# Minibinder variants against a mycobacterial sigma subunit

The target was the RNA polymerase sigma subunit from Mycobacteriaceae.

Target sequence: MPDIVFWVLSDAQLLASYVGGDGSAFEELFRRHHRRLYRVACTLSVNAQDAEDALQEAMISACRGASRFRHDASVLTWLTRILINACTERMRKSLKAQTADIADLADADLDTGGLSGEQDTAVVISRALQRLPVGQRAAVFLVDMHGYSVSQAAAMLGVAEGTIKSRCARGRLSLAAALGYLCPAREV

Starting binder sequence: MMKVLNKLVDEGIKPTGEEFAKIVKEEFKKEGIKPEEQQTASILALIFWYIFLGPPEEELRKAAEGLR

The predicted pose of the binder on its target:
Amino acid sequence: MPDIVFWVLSDAQLLASYVGGDGSAFEELFRRHHRRLYRVACTLSVNAQDAEDALQEAMISACRGASRFRHDASVLTWLTRILINACTERMRKSLKAQTADIADLADADLDTGGLSGEQDTAVVISRALQRLPVGQRAAVFLVDMHGYSVSQAAAMLGVAEGTIKSRCARGRLSLAAALGYLCPAREV
Amino acid sequence: MMKVLNKLVDEGIKPTGEEFAKIVKEEFKKEGIKPEEQQTASILALIFWYIFLGPPEEELRKAAEGLR
């Protein structure tokens, strides 16, 4: 695994190689997508530790289910769905402990007057997401970004549909307030 | 957005956040998204870009520190 020789293999080829018995192929597949999957987990988790735990659970599940991958979606889409399920299951279980709309007080200062908009755009987005209460982050991600219905998101998170609708609305408003200055639509 | 993402990944294209948001905005216009929702869609596209296509953690850390 330290000597990566899969530089041109597609995600599907790596997954097929893993199913065919090459264990190192899945390590490369995971390494290739780790950053994006970790960021999905952080969006859907209360803290970094829960995000790491959910990611580990998702990777174990993906390994176990690899032979059943049906090729009707991309491997990234498939991995992302497995991770989303792990995160939402963990979040649903933690709802017995009171879930507040109180964001952990992350570094909340988004004074971006000095940012140039290159790598700084990503920093601003990261901070804006972490300021959002986890329930709002999850609702916006599932419904507005990933295309789950309100009904599906409600079932996944173990809350009422009205709660999903209100979380999405609040989350969108908060994100627009924090990130609206970055939006290309200002040119209209 | 996953459809746009998958196409870009398959083609090996690595857009900037502005480029990705523009692509998603045009896709939503073709699907009849209302003008008042287009700014929201662009913001969500930037967030989606950050999550799936954004810079490595080392580059984020350097940018946050304000050092080269």

All structures and binding outcomes here were predicted by computation, and none was measured.

## Helix 3 and its flanking positions

Variant 1 combined Ile43Glu in binder helix 3 with Leu60Ile in helix 4, and predicted binding was essentially unchanged. Glu43 gave up isoleucine's contacts with target Leu175 and Leu179 but still lay against Ala176 and Cys183, while Ile60 preserved the packing on target Ala122 and Val123. The starting design remained the parent sequence, the best so far and the basis for further changes.

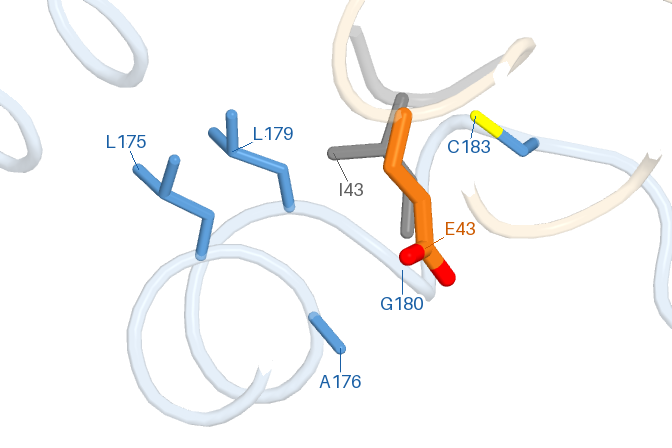
Ile43Glu near target Leu175, Ala176, Leu179 and Cys183, with the old side chain gray, the new one orange and target residues blue. Only one of the repeated predictions is pictured each time, with dashes for its possible hydrogen bonds; the text follows the consensus of the predictions, so the two can differ.

Variant 2, Ile51Arg with Ala63Arg, was predicted to diminish binding and was set aside. Ile51 had rested on target Arg39, Val40 and Phe141, and Ala63 on Gln119. The variant could not be placed reliably, but a positive charge at 51 would plausibly suit neither the nonpolar patch nor the neighboring arginine.

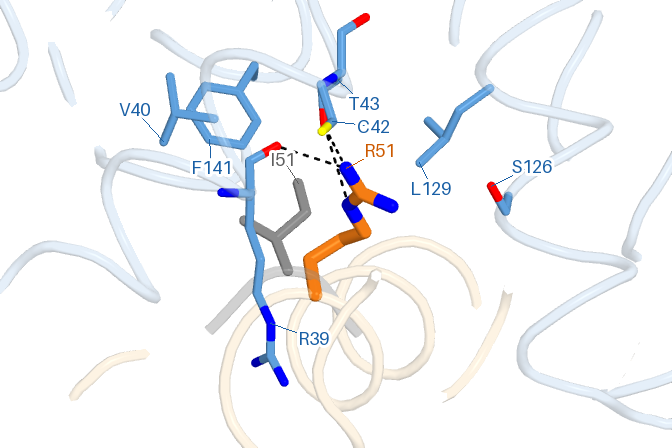
Ile51Arg with target Arg39, Val40 and Phe141.

For variant 3, which carried Leu46Ile, Ile47Glu and Ala64Ser, the predicted effect was strongly negative. Leu46 had contacted target Leu182, Ala64 had met Val123, and Ile47 had sat among Ile125, Leu129, Met145, Leu175 and Leu179. No dependable binding arrangement emerged, possibly because burying a carboxylate in that hydrophobic pocket is costly. The parent sequence was kept.

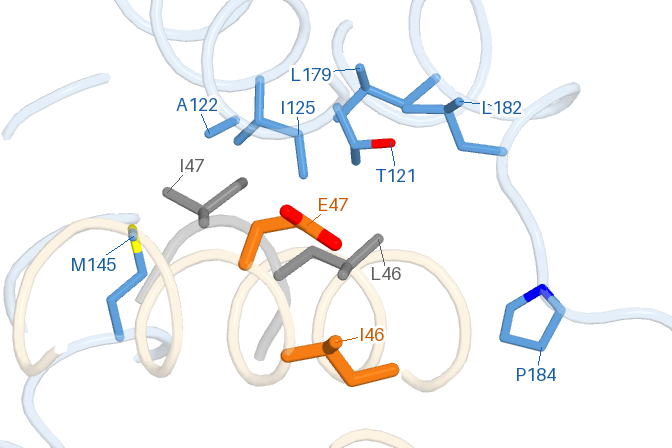
Ile47Glu and Leu46Ile with target Ile125, Met145, Leu179 and Leu182.

Variant 4 paired Gln39Glu in helix 3 with Gly54Asn in the following loop and was predicted to boost binding greatly. Gln39 had packed on target Cys183 and Ala185, whereas Glu39 only grazed the surface. Gly54 had made a backbone hydrogen bond to target Arg35; Asn54 lay against that residue and hydrogen-bonded to Arg39. The binder also shifted, and its Asp10 gained a hydrogen bond to target Thr77, so the gain may reflect the new placement as much as either side chain. This became the parent sequence.

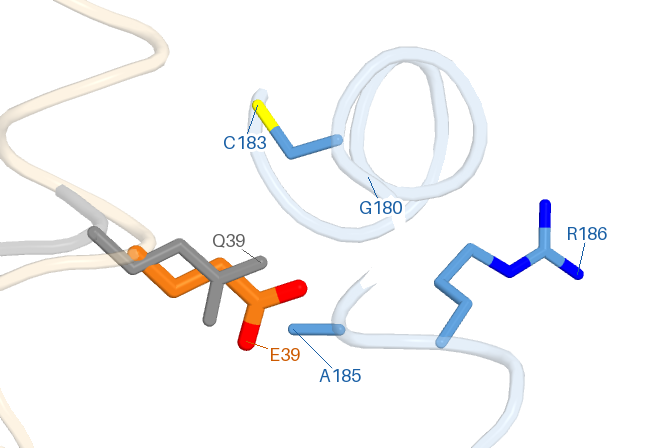
Gln39Glu with target Gly180, Cys183 and Ala185.

## Helices 1 and 4 and the adjoining face of helix 3

Asp10Leu and Leu44Trp, in variant 5, were predicted to diminish binding sharply and were dropped. Leu10 could not maintain the hydrogen bond to target Thr77. Trp44 reached beyond leucine's partner, target Asp144, to Val140, Met145, Arg172 and Leu175, but binder Thr40 and Ile43 lost contact with Arg172 and Leu175, respectively. The large ring may have displaced its neighbors.

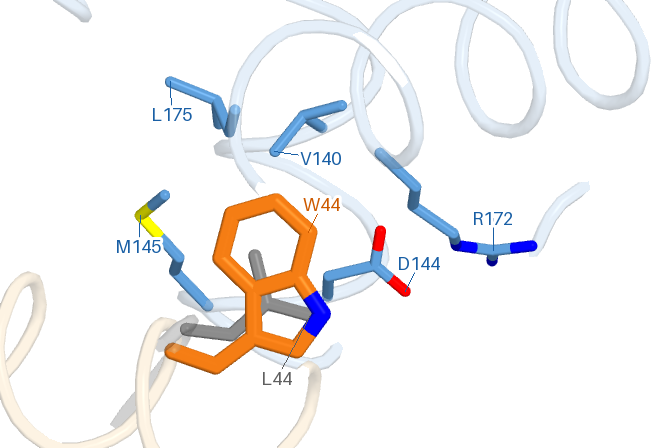
Leu44Trp with target Val140, Asp144, Met145, Arg172 and Leu175.

Variant 6 introduced Asn6His, Asp10Glu and Arg61Lys, with a positive predicted effect. Where Asn6 had only skimmed the target, His6 hydrogen-bonded to the Met145 backbone and packed on His146. The longer Glu10 kept the bond to target Thr77 and added bonds to the side chain and backbone of Ser74. Position 61 remained peripheral, suggesting that the benefit came from helix 1. All three changes entered the parent sequence.

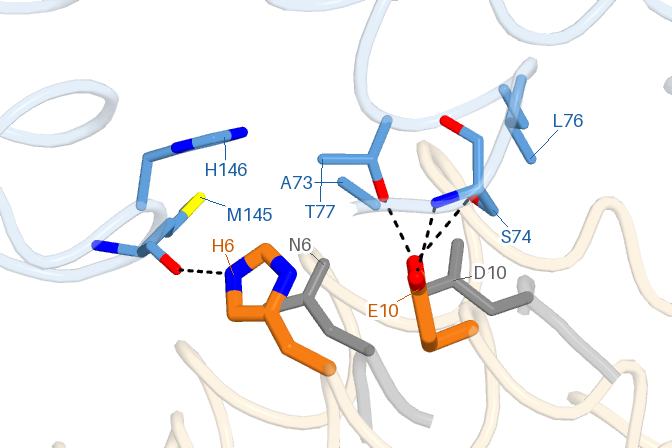
Asp10Glu and Asn6His with target Ser74, Thr77, Met145 and His146.

The predicted effect of variant 7, comprising Leu44Gln, Phe48Asp and Arg68Phe, was strongly negative. Leu44 and, marginally, Phe48 had faced target Asp144 and Met145, while the terminal Arg68 had lain on Cys183 and Pro184. The modelled complex was too uncertain to interpret, although an acid placed near Asp144 might have been repelled. The changes were discarded.

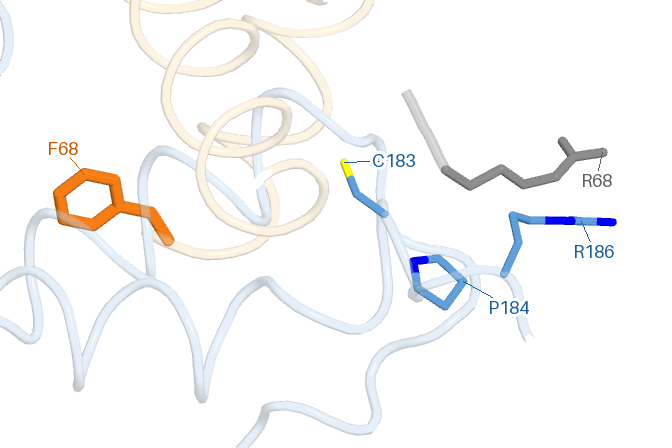
Arg68Phe near target Cys183 and Pro184, with the variant overlaid on the parent sequence's pose.

Variant 8 contained Phe48Ile, Glu57Arg and Arg68Ile and was predicted to diminish binding substantially. Ile48 packed on target Met145, and Ile68 retained the Cys183 and Pro184 contacts. Arg57 replaced a like-charge pairing with a salt bridge to target Asp120, but forfeited glutamate's hydrogen bonds to the Thr121 side chain and the backbone of Thr121 and Ala122. Those bonds, well suited to a carboxylate at the start of a target helix, may have mattered more than the charge match. The parent sequence stood.

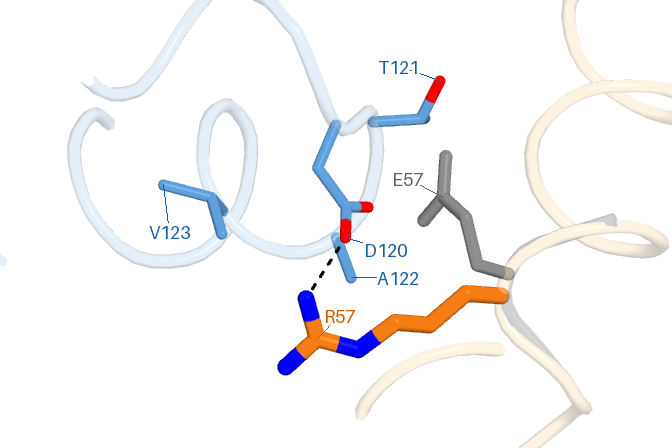
Glu57Arg with target Asp120, Thr121 and Ala122.

## The surface around target Val40 and His146

Variant 9, Gly12Asn with Phe52Leu, had a neutral predicted effect and was not adopted. Phe52 had packed on target Val40, Phe141 and His146 and made a backbone hydrogen bond to Arg36. The smaller leucine only brushed this surface, and loop residue Asn12 scarcely reached Arg36. The aromatic ring therefore appeared dispensable.

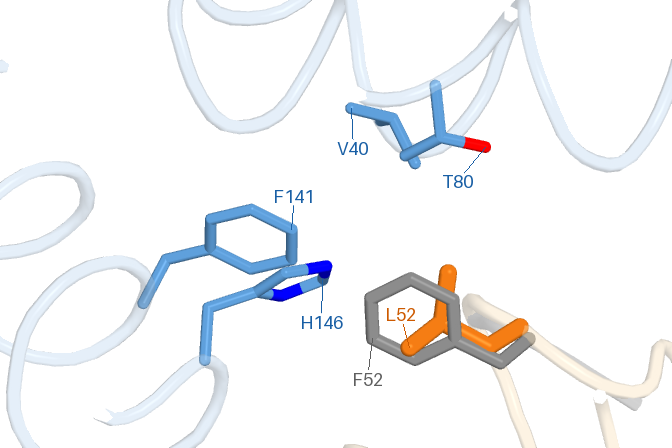
Phe52Leu with target Val40, Phe141 and His146.

Variant 10 joined Phe52Leu to Glu10Asp and Ala64Val, again leaving predicted binding about level. Asp10 lost the bond to the target Ser74 backbone but held those to the Ser74 and Thr77 side chains. Val64 met target Leu182 as alanine had, and Leu52 made only light contact. The parent sequence was retained.

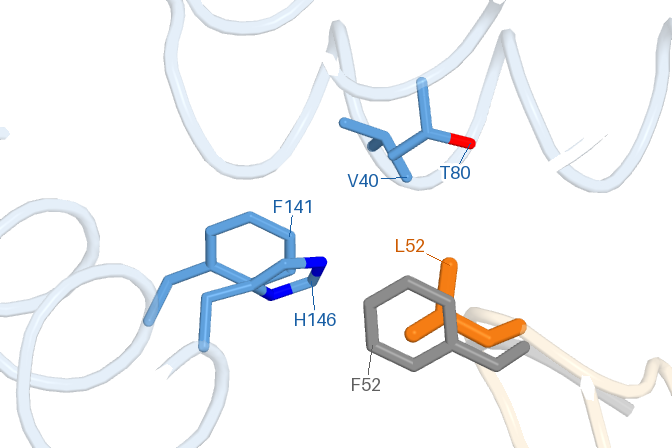
Phe52Leu with target Val40, Thr80, Phe141 and His146.

Variant 11 combined Phe52Leu with Val4Ala and Trp49Tyr and was predicted to boost binding. Positions 4 and 49 had no persistent target contact before or after, and Leu52 again sat loosely. Elsewhere, binder Ile43 gained packing on target Cys183, and Leu46 on Ile125 and Leu182. Because Phe52Leu had appeared in neutral variants, an indirect effect of the other changes on helix seating is plausible, though unproven. This variant became the parent sequence.

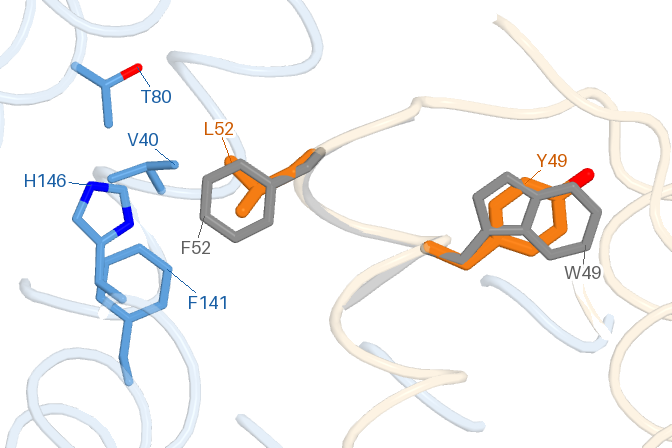
Phe52Leu and Trp49Tyr with target Val40, Phe141 and His146.

## The hydrophobic face of helix 3

Leu46Tyr, Ile51Arg and Leu52Ile made up variant 12, whose predicted effect was strongly negative. Leu46 had fitted against target Ile125 and Leu182, and Ile51 against Arg39, Val40 and Phe141, whereas Leu52 had been marginal. No reliable complex was obtained, but added bulk at 46 and charge at 51 could each have disrupted the fit. The variant was rejected.

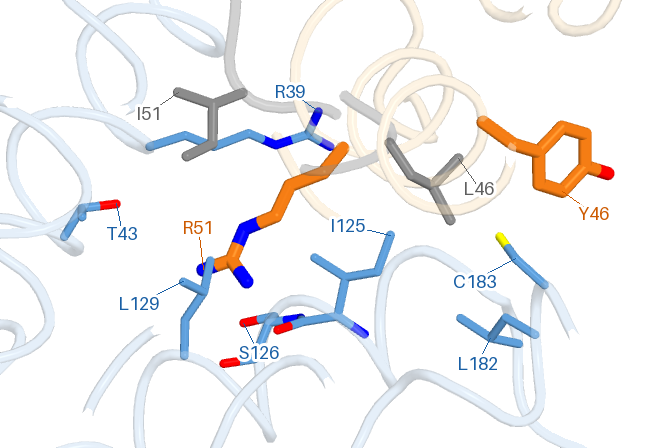
Ile51Arg and Leu46Tyr near target Arg39, Ile125 and Leu182, with the variant overlaid on the parent sequence's pose.

Variant 13, with Ser42Leu, Ile51Asp and Leu53Gln, was predicted to diminish binding markedly and was not kept. Positions 42 and 53 lost only faint contacts. Asp51 hydrogen-bonded to target Thr43 but abandoned the packing on Arg39, Val40 and Phe141. Alongside the arginine variants, this suggested that the site favors a nonpolar group over either charge.

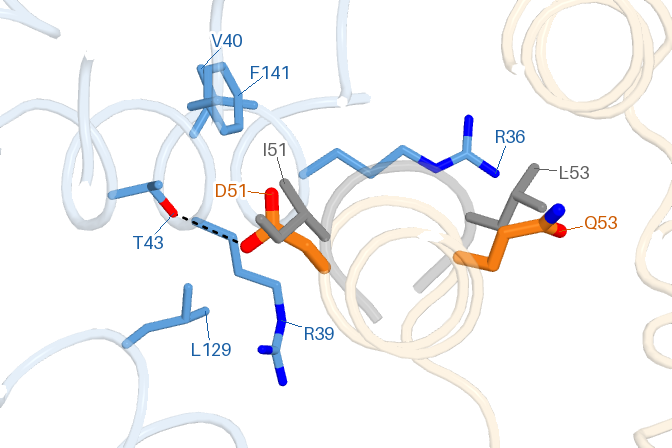
Ile51Asp and Leu53Gln with target Arg36, Arg39, Val40, Thr43 and Phe141.

In variant 14, Ile43Glu, Leu46Gln and Asn54Val had a large negative predicted effect, and the parent sequence stayed in place. The resulting structure was uncertain. The changes put polar groups where Ile43 and Leu46 had covered target Leu175, Leu179, Ile125 and Leu182, and removed the side chain that bonded to Arg39. Ile43Glu had been tolerated in variant 1, so the other changes or the shifted binder position may have been responsible.

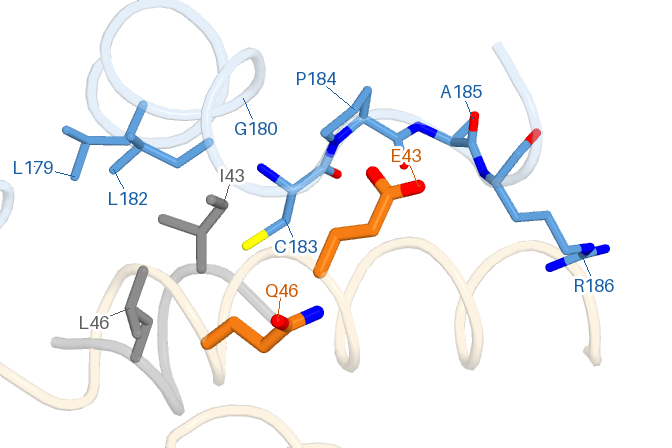
Ile43Glu and Leu46Gln near target Leu179, Leu182 and Cys183, with the variant overlaid on the parent sequence's pose.

Variant 15 carried His6Gln and Ile47Trp and was predicted to diminish binding severely. Gln6 reproduced histidine's contacts. Trp47 still touched target Leu129, Met145 and Leu175 but lost Leu179, while binder Ile51 parted from target Phe141. The ring was probably too large for the pocket, and neither change was retained.

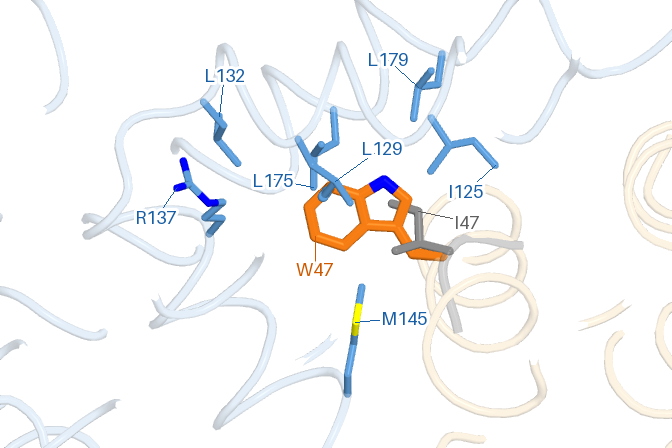
Ile47Trp with target Leu129, Met145, Leu175 and Leu179.

Variant 16 brought together Ile47Ala, Asn54Pro and Ala64Val, with little predicted effect. Ala47 kept only target Met145, but binder Ile51 gained contact with Leu129 and Met145, perhaps compensating. Pro54 exchanged the hydrogen bond to target Arg39 for packing against it, and Val64 stayed on Leu182. The parent sequence was not replaced.

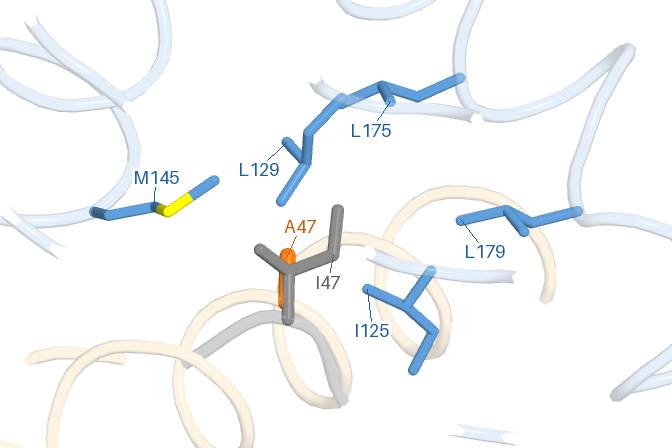
Ile47Ala with target Ile125, Leu129, Met145, Leu175 and Leu179.

## What the predictions favor

The best design was variant 11, which also carried the changes from variants 4 and 6. Its interface was modelled with confidence, and it was predicted to bind far better than the starting design.

Final binder sequence: MMKALHKLVEEGIKPTGEEFAKIVKEEFKKEGIKPEEQETASILALIFYYILLNPPEEELKKAAEGLR

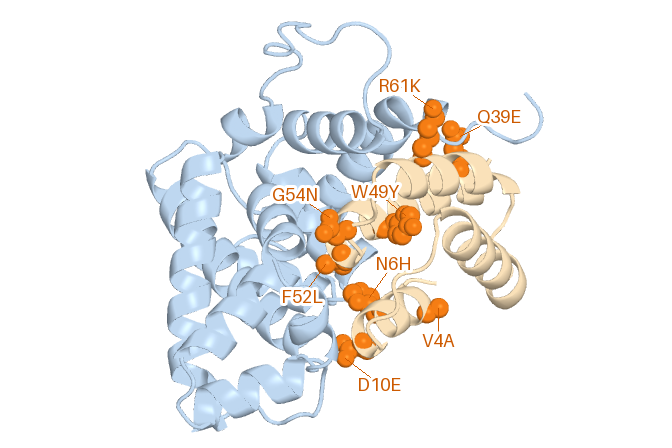
The final complex, with the target pale blue, the binder pale orange and side chains that differ from the start as orange spheres.

Because changes came in groups, individual preferences remain inferences. The predictions favored an aliphatic face on binder helix 3, with Ile43, Leu46, Ile47 and Ile51 covering target Val40, Ile125, Leu129, Phe141, Met145, Leu175, Leu179 and Leu182, and Leu44 beside Asp144. Binder Tyr50, never varied, also packed on target Arg39, Ala122, Ile125 and Leu129.

Around this core, the models favored hydrogen-bonding groups: histidine at binder position 6 for the target Met145 backbone, an acid at 10 for Ser74 and Thr77, and glutamate at 57 for Thr121 and Ala122. Position 54 accepted asparagine or proline against target Arg39, and 52 needed no aromatic ring. The predictions argued against charge at 47 or 51, tryptophan at 44 or 47, replacing Leu46, and trading the hydrogen bonds at 10 or 57 for a nonpolar side chain or a salt bridge.